Biochemist: The target is a WYL domain-containing protein from Clostridiaceae, or possibly one domain of it, and the site spans strands and neighbouring loops.

Target sequence: MYPQDYRRPCEVISYYKEGKVYPLKFRFYSVENAAYYVYEVEKIYYVLEEHSNGLTEKTFFVRGKRKRLKERHALYLDPRHKSWWILT

Starting nanobody: EVQLVESGGGVVQPGGSLRLSCAASGFDIFFYRMYWYRQAAGIERELIASIRIKYPPYYVDSVKGRFTISRDNSENTMYLQMNSLRAEDTGLYYCAKNKRPNPKDPIPSDSDIDVWGQGTLVTVSS

Predicted structure:
């Protein structure tokens, strides 16, 4: 059982090249503000890879830009469901 | 230069609260597992809490439910909220950084820590 405070679902537009994934844009829904927040990935600072049982989990530490705002986010790609999450 | 600087220690009565801060410079705490330790007089340093991305924080049993570790990545600062303080919580409180960004084991060996702060003193007395 994982607390929901540590991840939120998000949608990511990415591209794949030579077996690597590159997130380009992402969005998540803010319940507090009843709105989607949409970001362009401006920079990838670091990619954390964790290997277990033949699967590779990836977490992208990025700078996302929304209008004039720049925010750091961690985008987690769950290899089992091919789903993206924003981590805290 | 990589530094950790603790603050927020002081004297408090039993049952009171304190919030410690660990300000980091020279690296980004968002990328690393970070730790709080404490050391009472005459005793070796004891790990009390750790935090990394993706997973719930780790706490030693003696502080569970009373202490909360957190971080503010925009201020590059980690915190320890200490509630319901007891006399046995008295000691020097240190923050520490793992040399690796994200080890899965919440309990490091001593050789896994590459940076220590100088400590902030917490005294719980009536």
């Amino acid at each position: 059982m994982y607390p929901q405070d540590y991840r939120r679902p998000c949608e990511v537009i990415s591209y794949y090249k030579e077996g690597k994934v590159y997130p380009l844009k992402f969005r998540f829904y803010s319940v507090e503000n009843a709105a989607y927040y949409v970001y362009e990935v401006e920079k990838i600072y670091y990619v954390l890879e964790e290997h277990s049982n033949g699967l590779t989990e990836k977490t992208f530490f990025v700078r996302g830009k929304r209008k004039r705002l720049k925010e750091r986010h961690a985008l987690y790609l769950d290899p089992r469901h091919k789903s993206w999450w924003i981590l805290t | 230069e990589v530094q950790l600087v603790e603050s927020g220690g002081g004297v408090v009565q039993p049952g009171g609260s304190l919030r410690l801060s660990c300000a980091a410079s020279g690296f980004d705490i968002f990328f690393y597992r970070m730790y709080w330790y404490r050391q009472a007089a005459g005793i070796e340093r004891e790990l009390i809490a750790s935090i990394r991305i993706k997973y719930p924080p780790y706490y030693v049993d003696s502080v569970k439910g009373r202490f909360t570790i957190s971080r503010d990545n925009s201020e590059n600062t980690m915190y320890l909220q200490m509630n319901s303080l007891r006399a046995e919580d008295t000691g020097l409180y240190y923050c520490a950084k793992n040399k690796r960004p994200n080890p899965k084991d919440p309990i490091p060996s001593d050789s896994d820590i590459d940076v220590w702060g100088q400590g902030t003193l917490v005294t719980v007395s009536s």

Structural biologist: All structures and binding outcomes here are computed predictions, with nothing measured. Numbering runs sequentially along each chain, not by an antibody scheme.

Biochemist: The binder's Asp28, in CDR1, forms a salt bridge with target Arg72. Is the Asp28Glu mutant expected to bind less well than the parent sequence?

Structural biologist: Yes, it is predicted to bind less well, and no reliable pose emerges. The charge is unchanged, so the extra length may suit that bridge poorly.

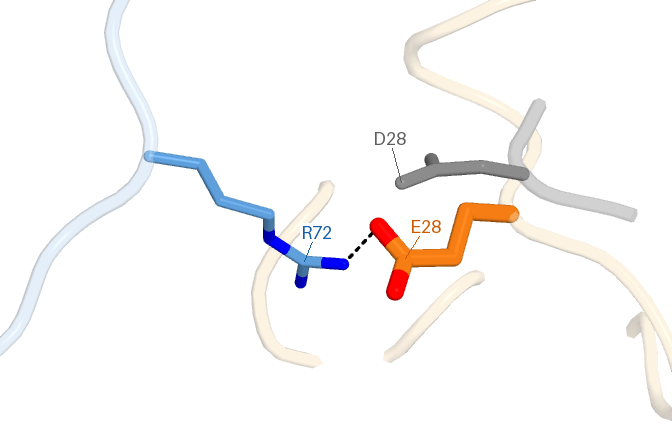
Asp28Glu beside target Arg72, with the old side chain gray, the new one orange and target residues blue. In every panel, a dashed line is a polar contact in that particular model; a bond that most other predictions lack is treated as absent in the text.

Biochemist: Asp28Ser removes that charge, while Tyr55Phe alters a CDR2 residue grazing target Tyr6 and Glu57. Verdict on the pair?

Structural biologist: Strongly detrimental in the prediction, with no dependable placement. Losing the bridge may contribute, but the edits cannot be separated.

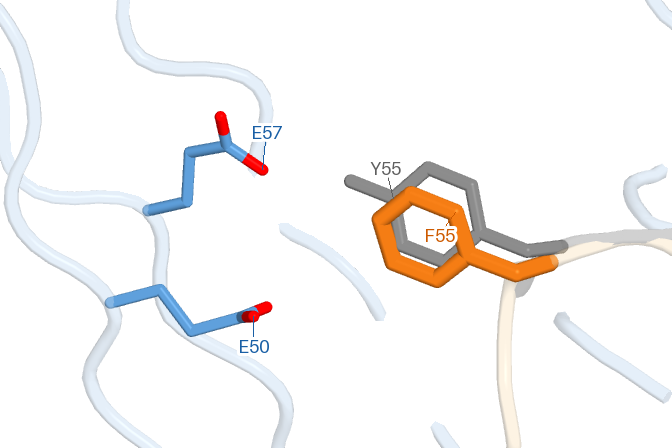
Tyr55Phe laid onto the earlier pose, near target Glu50 and Glu57.

Biochemist: Asn102, in CDR3, only brushes target Leu48. Is the Asn102Glu mutant predicted to bind more strongly?

Structural biologist: No, its predicted binding is far weaker, and its pose is uncertain. Repulsion from the target's nearby Glu50 is one possible cause.

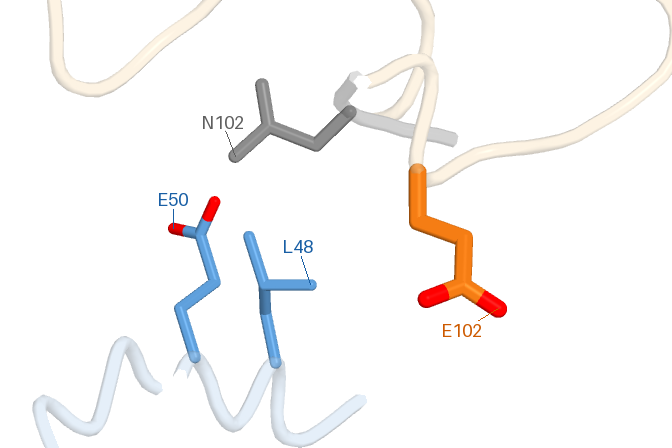
Asn102Glu with target Leu48 and Glu50.

Biochemist: Lys54, in CDR2, bridges to target Glu50 and Glu57 and lies against Tyr76 and Leu87. Can Lys54Gly out-bind the parent sequence?

Structural biologist: Yes, by a large predicted margin, and it becomes the parent sequence. Gly54 makes a backbone-to-backbone hydrogen bond with target Thr88, while binder Arg52 gains packing and a hydrogen bond with target Tyr2. Removing the side chain probably lets the loop settle closer, outweighing the lost bridges.

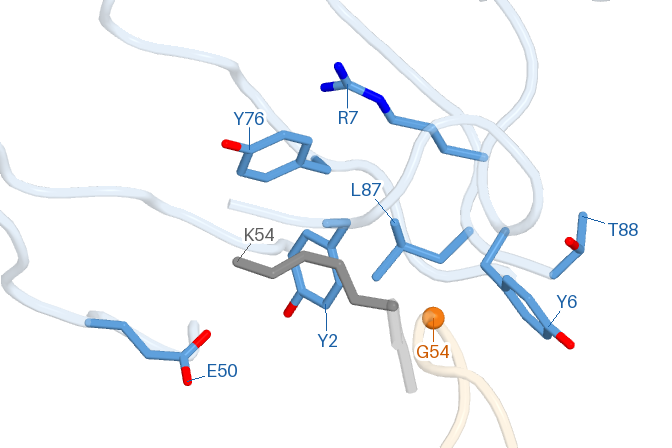
Lys54Gly among target Tyr2, Glu50, Tyr76, Leu87 and Thr88.

Biochemist: The binder's Pro57 now skims target Tyr6. Would Pro57Trp tighten or loosen the grip?

Structural biologist: Loosen it, by prediction. Tryptophan does rest against Tyr6, but binder Ile53 loses target Thr88. Proline's rigidity may help position CDR2.

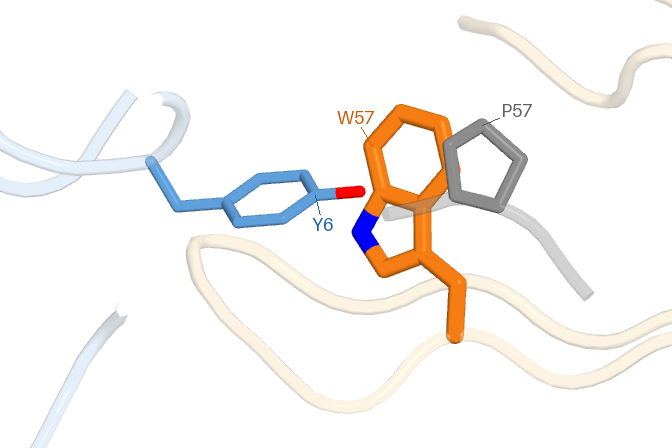
Pro57Trp beside target Tyr6.

Biochemist: Asp28Gly removes the binder side chain still paired with target Arg72. Is this mutant expected to bind less well?

Structural biologist: Yes, the predicted binding drops. Glycine hardly reaches Arg72, and binder Ile53 again loses target Thr88. Apparently nothing makes up for the missing bridge and packing.

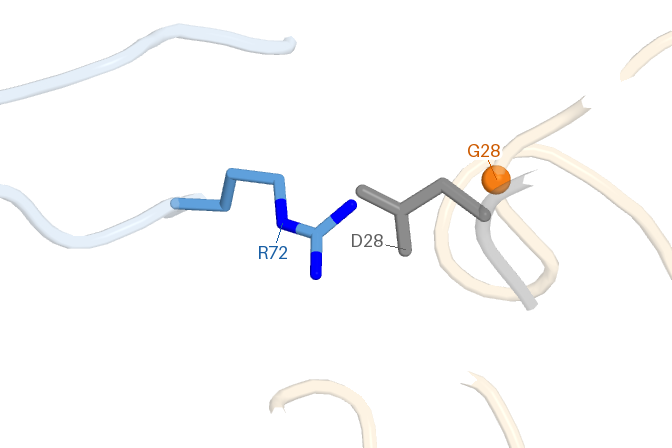
Asp28Gly beside target Arg72.

Biochemist: Phe31, in CDR1, sits against target Tyr45, Tyr46 and Phe61. Verdict on Phe31Ile?

Structural biologist: Beneficial, as modelled, so it is carried forward. Isoleucine keeps Tyr46 and Phe61. Binder Phe30 gains target Tyr45, binder Ile53 gains target Ala74, and binder Tyr55 hydrogen-bonds to the target's Met1 backbone, although some contact with Arg72 goes. A smaller hydrophobic residue may let its neighbours seat better.

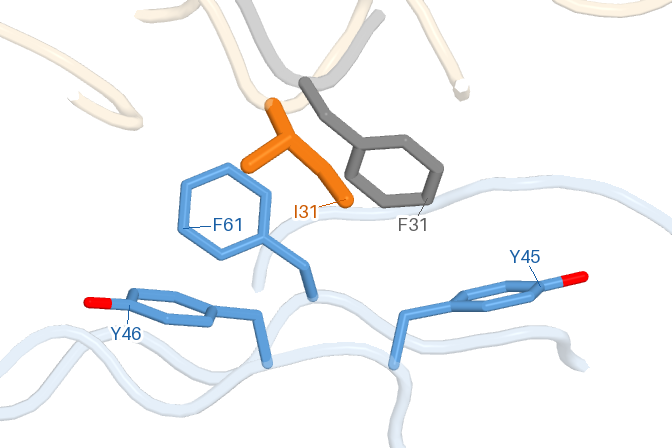
Phe31Ile with target Tyr45, Tyr46 and Phe61.

Biochemist: Ile31Trp puts a larger ring where isoleucine meets target Tyr46 and Phe61. Is stronger binding predicted?

Structural biologist: No, it is predicted to be much weaker. Tryptophan touches target Tyr45, Phe61 and Arg72, but the contacts its neighbours just gained disappear. That fits the idea that bulk here displaces them.

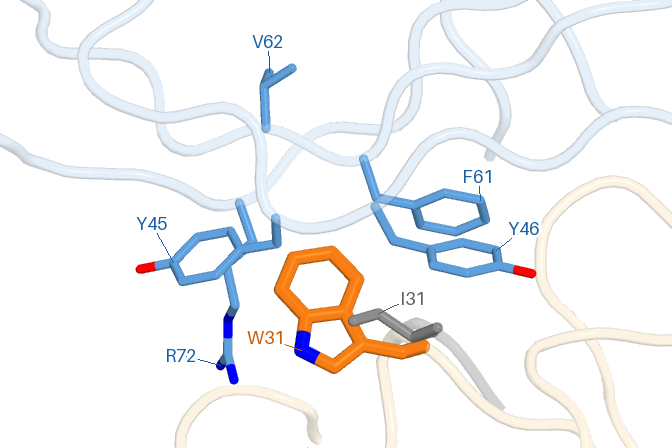
Ile31Trp with target Tyr45, Tyr46, Phe61 and Arg72.

Biochemist: Phe30, also in CDR1, nestles among target Tyr45, Phe61, Arg72 and His73. Can Phe30Lys beat the parent sequence?

Structural biologist: No, it is predicted to fall far short. The binder adopts a different pose, with lysine against target Tyr2 and bridging to Glu57. The ring probably anchors the parent arrangement in a way a flexible, charged chain cannot.

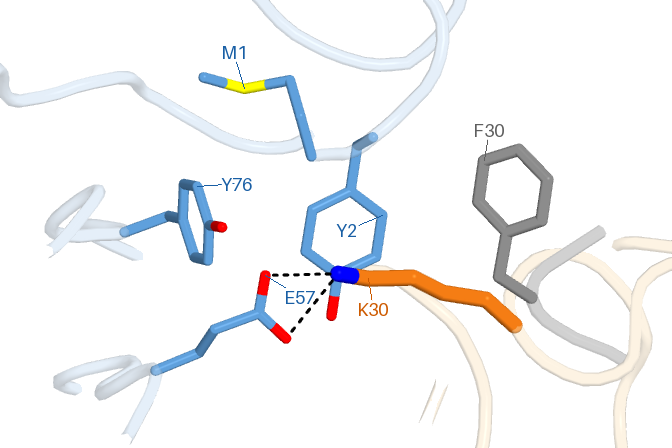
Phe30Lys near target Tyr2 and Glu57, with the old binder laid onto the new pose.

Biochemist: Lys104, in CDR3, has only glancing contact with target Met1 and Glu50. Would Lys104Glu tighten or loosen the hold?

Structural biologist: Likely neither, on the predictions, so lysine stays. Glutamate brings a like charge near Glu50, perhaps tolerated because water screens charges at the interface's edge.

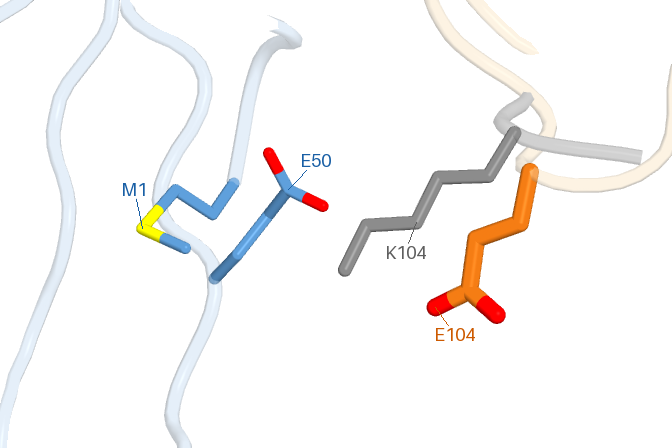
Lys104Glu with target Met1 and Glu50.

Biochemist: In CDR2, Ile53 contacts target Phe61, Ala74, Leu87 and Thr88, while Tyr55 bonds to target Met1 and leans on Tyr2 and Pro3. Is Ile53Thr with Tyr55Val expected to bind less well?

Structural biologist: Yes, it is predicted to bind more weakly. Threonine retains only Phe61 and Leu87, and valine only Tyr2. Reduced packing is a plausible cause, though either edit could be responsible.

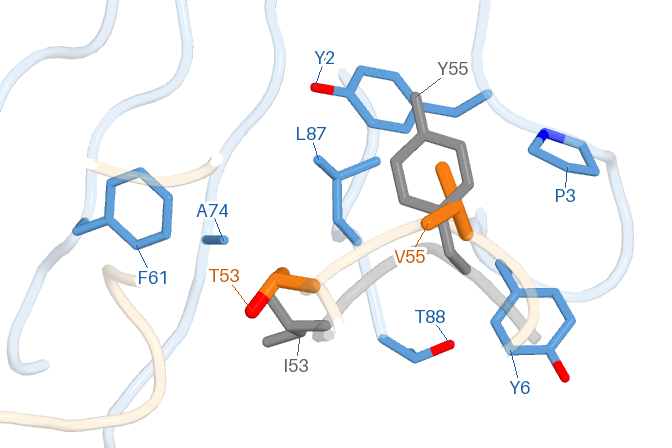
Ile53Thr and Tyr55Val with target Tyr2, Pro3, Phe61, Ala74, Leu87 and Thr88.

Biochemist: Verdict on Ile53Trp alone, in that same largely hydrophobic patch?

Structural biologist: Highly detrimental, as computed. Tryptophan trades target Phe61 and Ala74 for Arg72 and His73, and binder Phe30 loses His73. Despite new hydrogen bonds to the target backbone at Leu87 and Thr88, the large ring seems to crowd its neighbour.

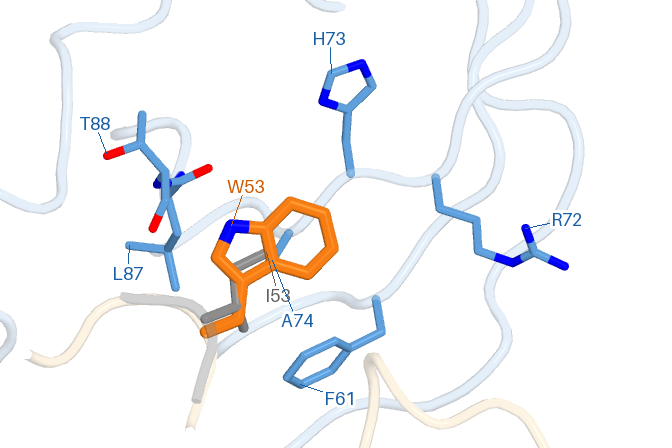
Ile53Trp among target Phe61, Arg72, His73, Ala74, Leu87 and Thr88.

Biochemist: Asp28Phe replaces the salt-bridge partner of target Arg72, and Tyr55Gly removes the ring touching target Met1, Tyr2 and Pro3. Is this double mutant predicted to bind more strongly?

Structural biologist: Yes, its modelled binding is stronger, and both edits join the parent sequence. Phe28 lies against target Tyr45 and Arg72, while Gly55 makes little contact. Binder Asn73 regains a backbone hydrogen bond with Arg72, and binder Asn102 takes over from Arg52 in hydrogen-bonding to target Tyr2. Broader packing or a more flexible CDR2 could explain the gain, but neither edit is isolated.

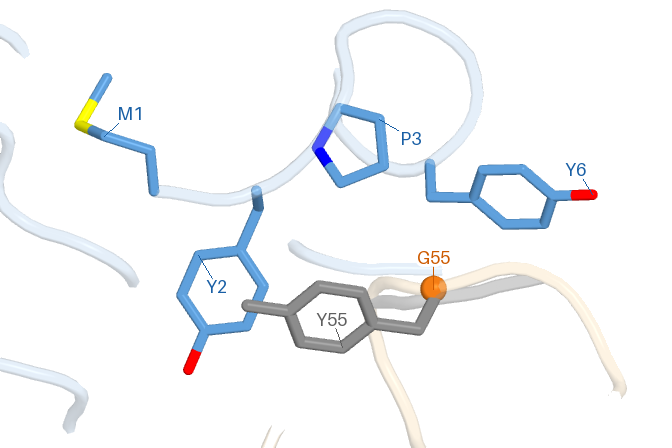
Tyr55Gly with target Met1, Tyr2, Pro3 and Tyr6.

Biochemist: With that phenylalanine on target Tyr45 and Arg72, can Phe28Trp out-bind the parent sequence?

Structural biologist: No, the prediction is a tie, and phenylalanine stays. Tryptophan meets the same partners, so its extra surface seems to add little.

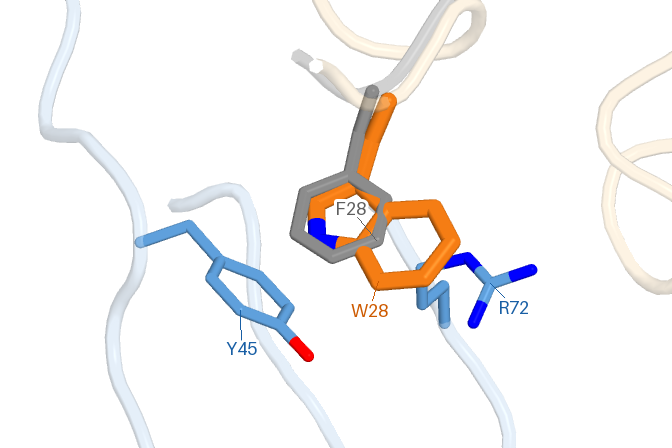
Phe28Trp beside target Tyr45 and Arg72.

Biochemist: Binder Ile31 now rests on target Phe61, and binder Gly55 grazes target Pro3, Tyr6 and Thr88. Would Ile31Glu with Gly55Leu tighten or loosen the grip?

Structural biologist: Loosen it greatly, as modelled. Glutamate still touches Phe61 and leucine reaches target Tyr2, but binder Phe30 and Ile53 lose target Tyr45 and Ala74, respectively. A charge against an aromatic surface is probably costly, though leucine may share the blame.

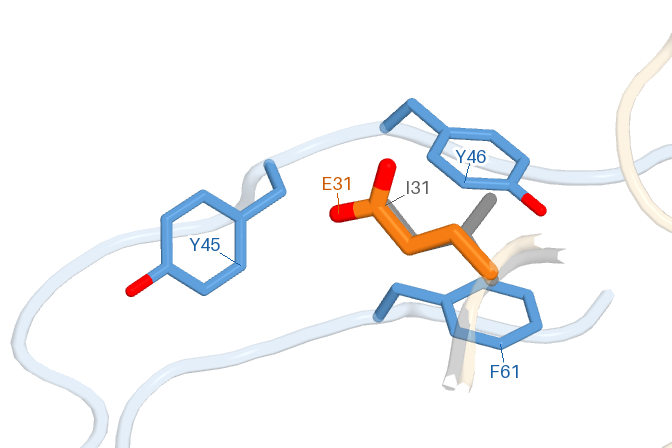
Ile31Glu with target Tyr45, Tyr46 and Phe61.

Biochemist: Phe28Leu swaps the ring on target Tyr45 and Arg72 for an aliphatic chain. Is it expected to bind less well than the parent sequence?

Structural biologist: No, comparable binding is predicted, and the parent sequence stands. Leucine keeps both partners, suggesting that hydrophobic contact matters here more than aromaticity.

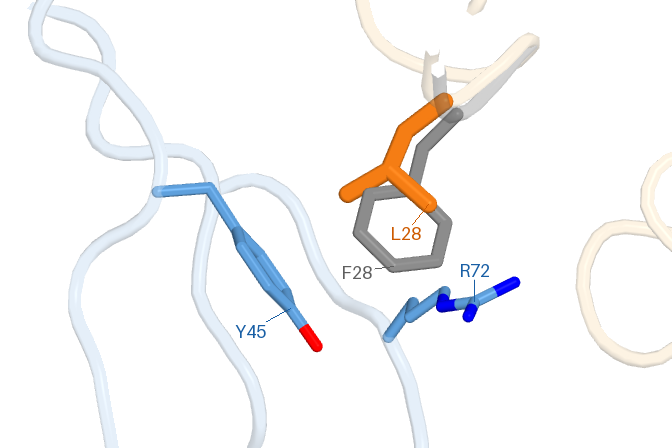
Phe28Leu beside target Tyr45 and Arg72.

Biochemist: Binder Gly54 holds the backbone bond to target Thr88, and Gly55 only skims the surface. Verdict on Gly54Ile with Gly55Asp?

Structural biologist: Severely detrimental, by prediction. Isoleucine meets target Leu48 and Thr59 instead of bonding to Thr88, aspartate finds no stable partner, and binder Arg52 and Asn102 lose interactions with target Tyr2. Added side chains may prevent the loop's close approach, though their separate effects are unknown.

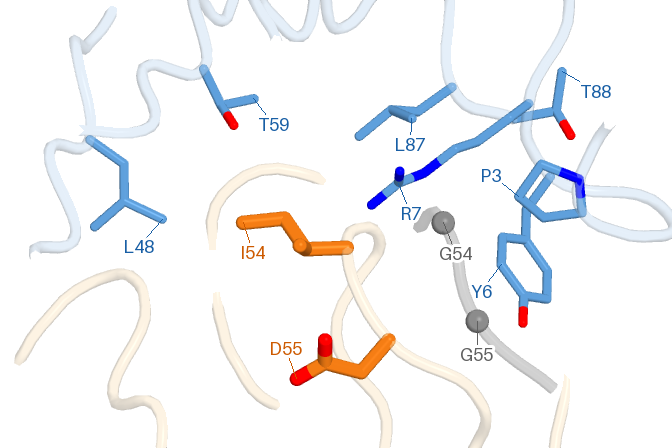
Gly54Ile and Gly55Asp with target Pro3, Tyr6, Leu48, Thr59 and Thr88.

Biochemist: Which mutant ranks highest overall?

Structural biologist: The one carrying Asp28Phe, Phe31Ile, Lys54Gly and Tyr55Gly. It is predicted to bind far better than the start, with a confidently modelled interface.

Its sequence: EVQLVESGGGVVQPGGSLRLSCAASGFFIFIYRMYWYRQAAGIERELIASIRIGGPPYYVDSVKGRFTISRDNSENTMYLQMNSLRAEDTGLYYCAKNKRPNPKDPIPSDSDIDVWGQGTLVTVSS

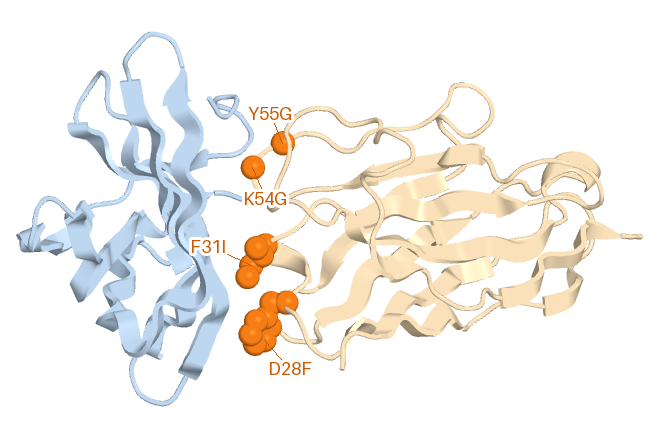
The whole final complex, with the target pale blue, the binder pale orange and side chains that differ from the start as orange spheres.

Biochemist: So what does this target want from a binder?

Structural biologist: The predictions favor a hydrophobic CDR1 over target Tyr45, Phe61 and Arg72. That means phenylalanine at binder position 30, the more compact isoleucine at 31, and phenylalanine, leucine or tryptophan at 28.

In CDR2, they favor Ile53 against target Ala74, Leu87 and Thr88, and Gly54 for the backbone bond to Thr88. Gly55 fits too, though its own contribution is unresolved. Binder Arg52 and Asn102 engage target Tyr2, while binder position 104 accepts either charge.

They disfavor tryptophan at 31, 53 or 57, lysine at 30 and glutamate at 102. Less certainly, they also argue against a charge at 31 or bulk at 54. Overall, close fit appears to count for more here than salt bridges or sheer side-chain size.